# A nanobody against a TlpA family protein disulfide reductase

The nanobody covered a largely nonpolar surface on its target, a TlpA family protein disulfide reductase from Alphaproteobacteria, where several loops meet a strand and the start of a helix.

Target: MIGCRKPRLWQAALLLCLAVAAGARAEPPKQLATGEMANFVFLKAPQPTPEVSFVDGENRPLGLERFRGKVLLINFWATWCAPCRKEMKELDDLQRQLGGAKFEVLAISADRQGPSVIDAFYDEVGIKHLAKYNDASMKTHRAFKSLGLPTTVLLDHQGQEIGRLVGPAIWNAKEALALVGHYVAAVP

Starting nanobody: QVQLVESGGGLVQAGGSLKVSCAASGRTLSTATLAWFRQAPGKEREFVSGINALGSTYYADSVKGRFTISRDNTKNTVSLQMDSLKPEDTAVYYCAAIDMVIFEFSPGIPFQYWGQGTQVTVSS

The predicted pose of the binder on its target:
Amino acid sequence: MIGCRKPRLWQAALLLCLAVAAGARAEPPKQLATGEMANFVFLKAPQPTPEVSFVDGENRPLGLERFRGKVLLINFWATWCAPCRKEMKELDDLQRQLGGAKFEVLAISADRQGPSVIDAFYDEVGIKHLAKYNDASMKTHRAFKSLGLPTTVLLDHQGQEIGRLVGPAIWNAKEALALVGHYVAAVP
Amino acid sequence: QVQLVESGGGLVQAGGSLKVSCAASGRTLSTATLAWFRQAPGKEREFVSGINALGSTYYADSVKGRFTISRDNTKNTVSLQMDSLKPEDTAVYYCAAIDMVIFEFSPGIPFQYWGQGTQVTVSS
Repeated sequence: MIGCRKPRLWQAALLLCLAVAAGARAEPPKQLATGEMANFVFLKAPQPTPEVSFVDGENRPLGLERFRGKVLLINFWATWCAPCRKEMKELDDLQRQLGGAKFEVLAISADRQGPSVIDAFYDEVGIKHLAKYNDASMKTHRAFKSLGLPTTVLLDHQGQEIGRLVGPAIWNAKEALALVGHYVAAVP
Repeated sequence: QVQLVESGGGLVQAGGSLKVSCAASGRTLSTATLAWFRQAPGKEREFVSGINALGSTYYADSVKGRFTISRDNTKNTVSLQMDSLKPEDTAVYYCAAIDMVIFEFSPGIPFQYWGQGTQVTVSS
């Protein structure tokens, strides 16, 4: 009649774990897609992302696995893309405010000339906080099914796509900080 | 805030020509991709033609060779010259804009700004 069959703590812990897991994967916080973020579209549930390869500012190859543990805001752009250029300073400011161990803006350029044209652009417009990333092949842009530039994709800290915004946005607006910050706050 | 206003619709005989135009106000769309869509009664809205900020043009198969899209950034307008019109071209024509460089026109492009439409009627 004895034994460790007092499963109230065990069942409560299991139910709490299921409730926490269900809560973590419950309906997306659609109320955060408002104001300057009104065009952000949440997926019904987080989705895995494609395996991709791009380069850093020193032309060294890397993939998204290098960033596990961080929320990522992936921005597909190019120096020749006029609507992309409109938002780059606001993305830089977002990186300044939220960047660190838990978050990075991953601005991946489609420029075929490689990282050197990114250097020139960053110097010209005064970008100070964004790192430099490039995929001259455009395979990463296509793998994410981007139909055009700019396209911005939000990944949680486990590398799953939460949703995306097609076209430019004011990424340092209070709505953008709230949306991105919601997911950054969930990082352990 | 951007407003798109179409004009130039009307009634025309089959085989005739018509030019529809769309004027943007509120801000310039010189960096935008611009497009024409149409919707016939009881049908889904469909893509007709598009032009990106780099001047590349795109056409639905049903209108290739008959329609010509153009943009005038100084007047902040996009136009569609429609030649050899058929009764099947009868529809409300909508102007649309998105602030992007588009690589491929597909049904999934989420155009941000839409006009109210202009009626084109082609009689047999």

Residues are numbered sequentially along each chain, without an antibody scheme. All structures and effects on binding were computed, not measured. Each round mutated the incumbent, the best design so far; every mutation lay in the nanobody's CDR3 unless noted.

## Round 1: V101A/F103K

V101 rested on the target's C81 and P83, while F103 contacted W80, M138, G148 and L149 and formed a backbone hydrogen bond with L147. The mutant was predicted to bind more weakly. A101 kept valine's contacts, but K103 retained only W80, suggesting that a charged chain suited this nonpolar patch poorly.

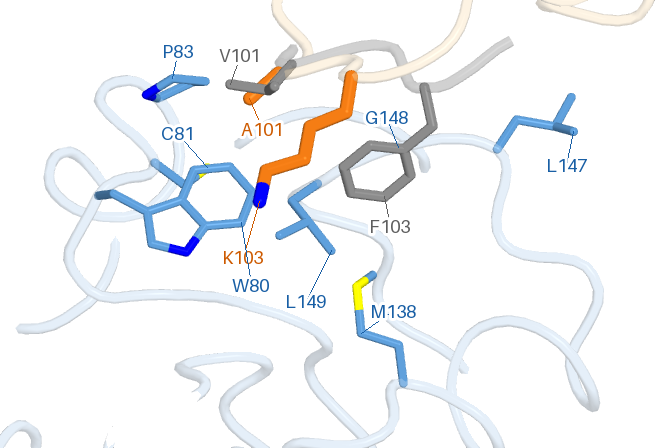
V101A/F103K near target C81, P83, W80 and M138, with old side chains gray, new ones orange and target residues blue. Only one of the repeated predictions is pictured each time, with dashes for its possible hydrogen bonds; the description keeps to bonds found in a majority of the models.

## Round 2: T31S/M100W

T31, in CDR1, touched the target's A82, and M100 lay along G148, L149, P150, V166 and G167. This pair scored far below the incumbent, and no reliable complex emerged. Tryptophan may have been too bulky, though the methyl group lost from T31 could also have mattered.

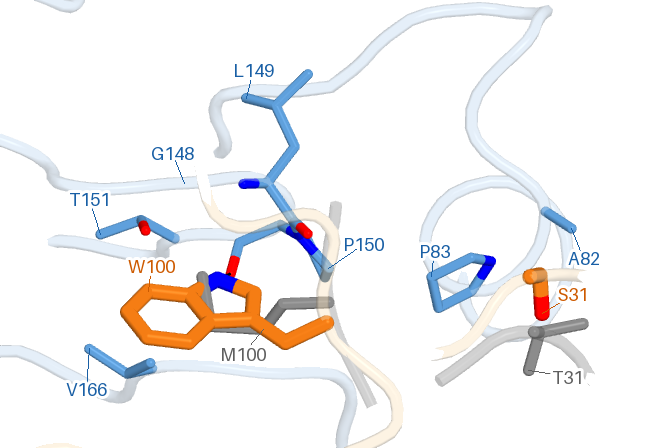
T31S/M100W with target A82, G148, L149 and V166.

## Round 3: M100L/F103L

Leucines replaced M100, on the target's G148–P150 loop, and F103, beside W80 and M138. They were predicted to be tolerated, leaving the incumbent in place. L100 kept all of methionine's partners except G167; L103 held only M138 and lost the backbone bond. Retaining hydrophobic character may have been enough.

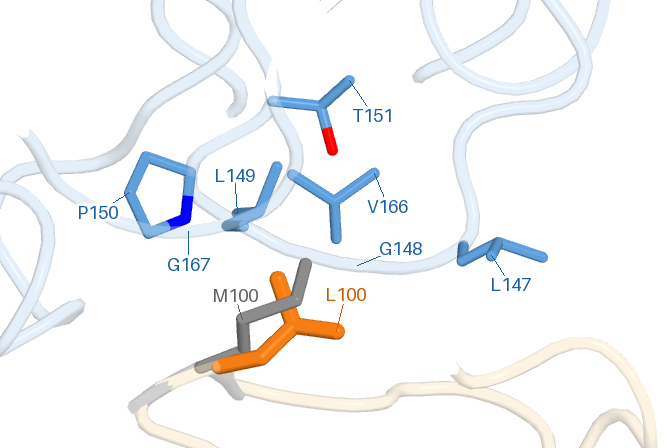
M100L with target G148, L149, P150 and V166.

## Round 4: V101I/Q112H

V101 contacted the target's C81 and P83 and bonded to L149 backbone to backbone, whereas Q112 had no consistent partner. The mutant was predicted to bind more tightly and became the incumbent. I101 reproduced valine's contacts. H112 lay against N39 and hydrogen-bonded to both N39 and the V166 backbone, making it the likelier contributor, although neither mutation was tested alone.

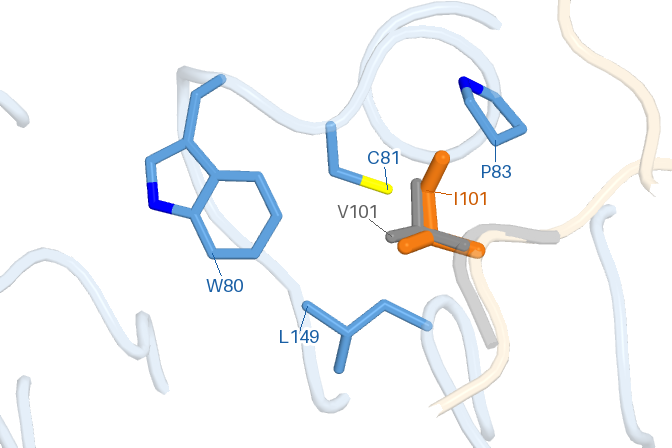
V101I with target C81, P83 and L149.

## Round 5: D99G/E104G

D99 formed a salt bridge with the target's K86 and touched P168; E104 only grazed L147. The glycines were predicted to be damaging. G99 merely brushed the surface, and G104 made no lasting contact. Losing the salt bridge was a plausible cause, as was added loop flexibility.

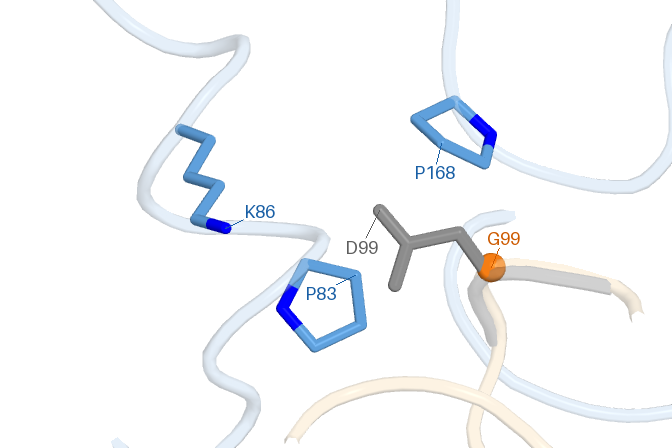
D99G with target P83, K86 and P168.

## Round 6: D99V/F103L

D99 paired with the target's K86, and F103 covered M138 and L147–L149. The variant scored below the incumbent. V99 met P83 and P168 but could not form a salt bridge, L103 lost packing against L147, and the nanobody's T31 lost A82 and K86. Since leucine at 103 had been tolerated earlier, the missing charge was the stronger suspect.

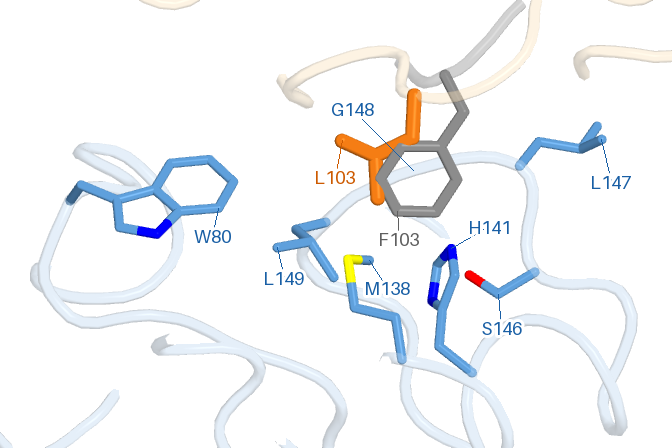
F103L with target M138 and L147–L149.

## Round 7: M100N/I101G

M100 sat against the target's G148, L149 and V166, and I101 against C81 and P83. Predicted binding was far weaker, with no dependable placement of the nanobody. Removing two neighboring hydrophobic side chains probably stripped the center of the interface.

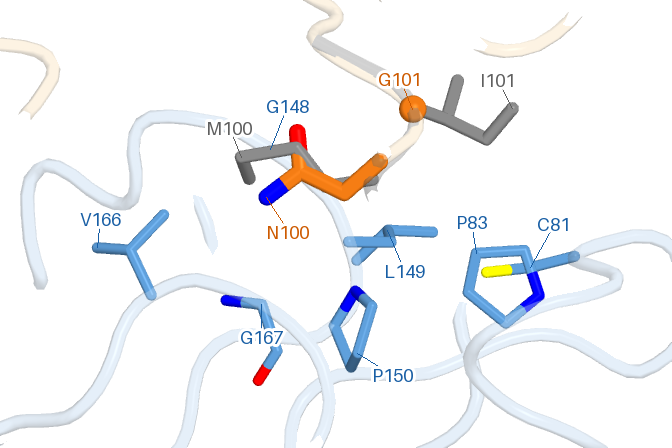
M100N/I101G with target C81, P83, L149 and V166.

## Round 8: I101V/G108K

I101 rested on the target's C81 and P83, while G108 skimmed L147. The combination was predicted to be advantageous and became the incumbent. V101 kept the same contacts, and K108 still only skimmed L147, so neither explained the gain directly. Elsewhere, I98 gained the target's V166, D99 gained P83, and M100 exchanged L149 for L147, perhaps reflecting a small shift of the loop.

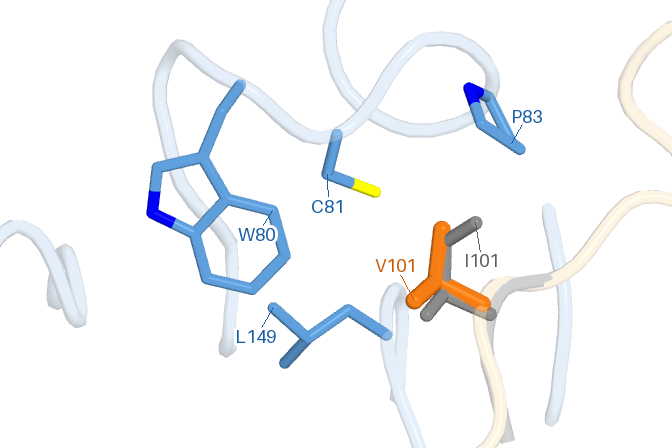
I101V with target C81, P83 and L149.

## Round 9: D99G/I109A

D99 now touched the target's P83 and P168 as well as pairing with K86; I109 lay lightly on L147. The mutant scored far below the incumbent and yielded no trustworthy complex. Glycine again removed the charge, and shortening I109 may also have cost the loop internal support.

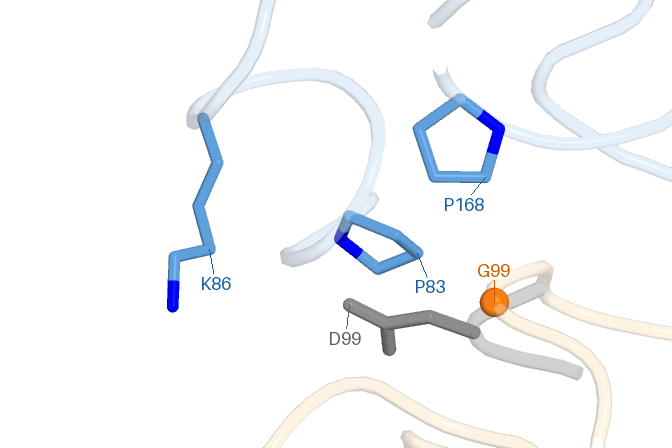
D99G with target P83, K86 and P168.

## Round 10: D99E/H112Q

D99 bridged to the target's K86, and H112 engaged N39, V166 and G167. Together these mutations were predicted to weaken binding. E99 preserved the salt bridge but lost P83, Q112 made only glancing contacts, and I98 slipped off V166. Keeping the charge was not sufficient; the longer acid, the missing histidine or both could have been responsible.

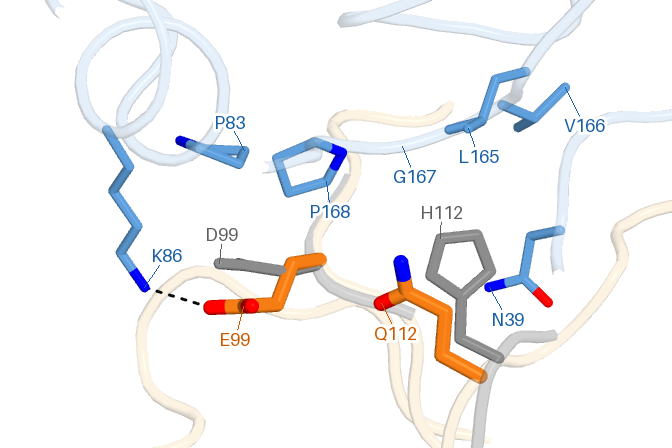
D99E/H112Q with target K86, N39 and V166.

## Round 11: F103G/P110T

F103 spanned the target's M138, H141 and L147–L149, and P110 sat on V166. The prediction was for much weaker binding. G103 lost nearly all contact, including the backbone bond, and T110 scarcely reached V166. The nonpolar patch was probably left uncovered, while losing proline may have loosened the loop.

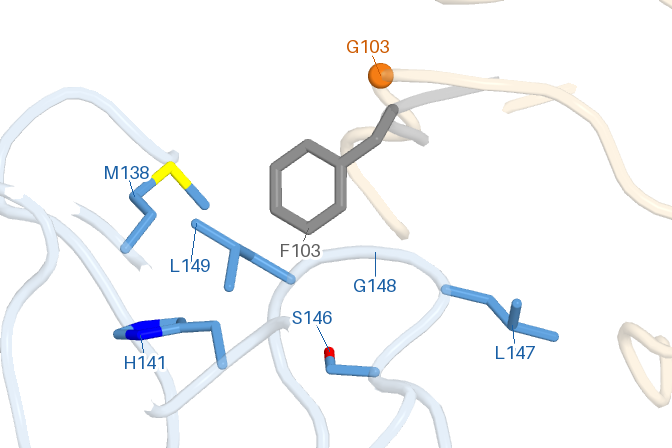
F103G with target M138, H141 and L147–L149.

## Round 12: I102V/P110M

I102 brushed the target's L147 and G148, while P110 leaned on V166. This design scored below the incumbent. V102 remained peripheral, but M110 found no stable partner. As in the previous round, proline's compact, rigid ring may have been missed.

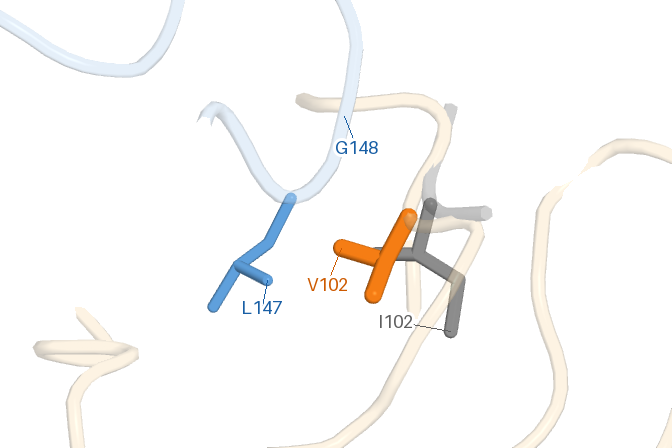
I102V with target L147 and G148.

## Round 13: S106Q/I109E

S106 and I109 each made only light contact with the target's L147. Replacing them was predicted to be damaging. Q106 packed against L147 and E109 stayed marginal, while I98, D99 and M100 lost the contacts gained in round 8. An acid beside leucine may have been unfavorable, or the loop may have shifted.

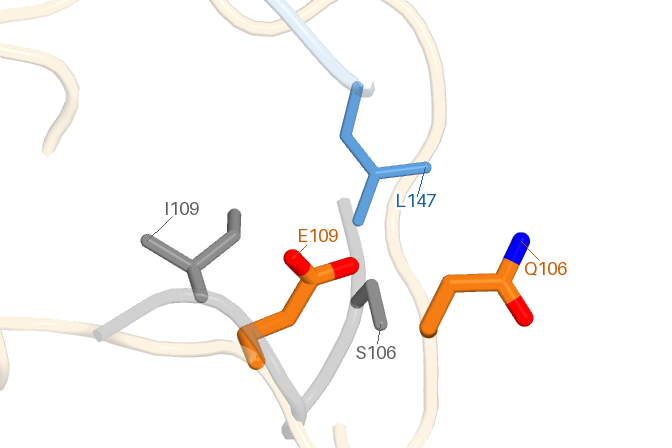
S106Q/I109E with target L147.

## Round 14: F103L/H112Q

F103 covered the target's M138, H141 and L147–L149, and H112 bonded to N39 and V166. The mutant was predicted to bind more weakly. L103 kept most contacts, and Q112 bonded to the V166 backbone but lost N39 and G167. Echoing round 10, this pointed toward histidine's value without isolating it.

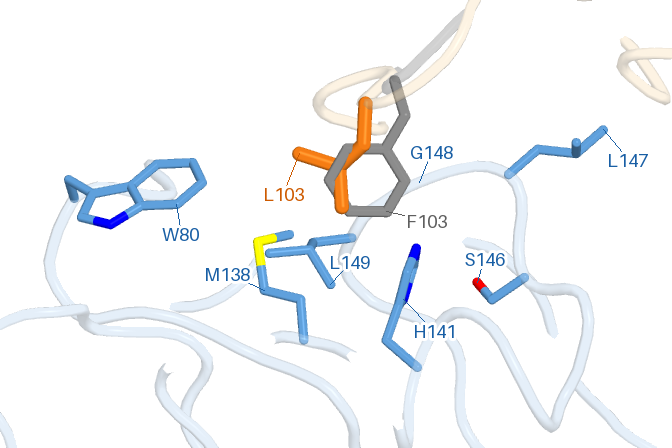
F103L with target M138, H141 and L147–L149.

## Round 15: I98L/F103Y

I98 contacted the target's V166 and G167, and F103 lay between M138 and L147. The variant scored about level with the incumbent, which was retained. Y103 added a hydrogen bond to S146 but lost H141, L98 only grazed V166, and H112 lost its bond to the V166 backbone. Gains and losses may have cancelled.

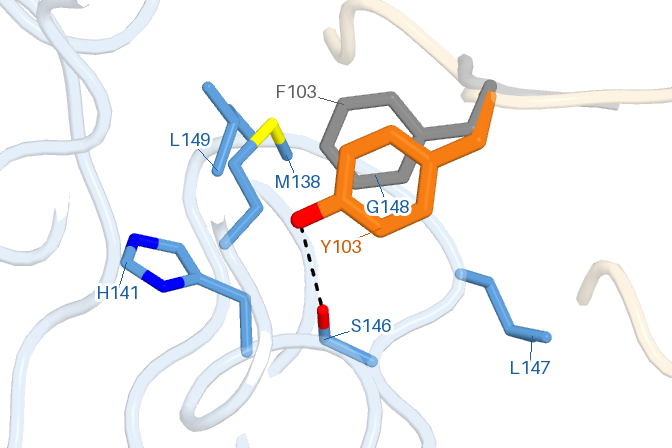
F103Y with target M138, S146 and L147.

## The final design

The best design came from round 8 and differed from the start by G108K/Q112H, position 101 having returned to valine. It was predicted to bind far more tightly than the starting nanobody, with a confidently modelled interface.

Final nanobody: QVQLVESGGGLVQAGGSLKVSCAASGRTLSTATLAWFRQAPGKEREFVSGINALGSTYYADSVKGRFTISRDNTKNTVSLQMDSLKPEDTAVYYCAAIDMVIFEFSPKIPFHYWGQGTQVTVSS

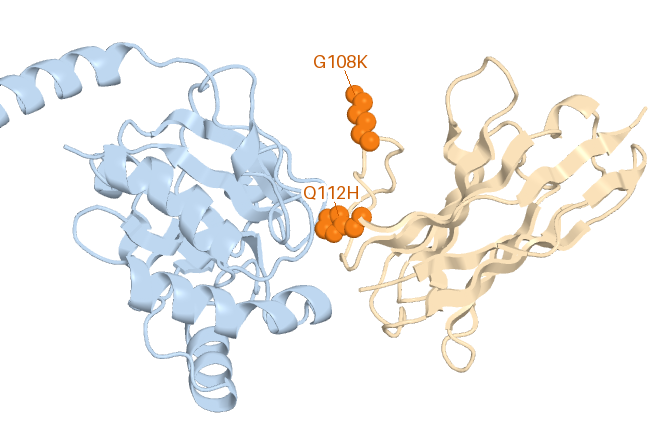
The final complex, with the target pale blue, the nanobody pale orange and the side chains that differ from the start as orange spheres.

## What this target wanted

Because mutations came in pairs, these preferences were inferences. The predictions favored a hydrophobic CDR3 core: methionine or leucine at 100 against the target's G148 and V166, valine or isoleucine at 101 against C81 and P83, and an aromatic ring at 103 over M138, where leucine was tolerated in only one pairing. The backbones of 101 and 103 bonded to the target's L149 and L147.

Around that core, the predictions favored aspartate at 99 opposite the target's K86, proline at 110 on V166, and histidine at 112 beside N39. K108 accompanied a predicted gain without a clear contact role. They disfavored designs that removed the charge at 99, put glycine or polar residues such as asparagine and lysine in the core, placed tryptophan at 100, or replaced I109 or P110.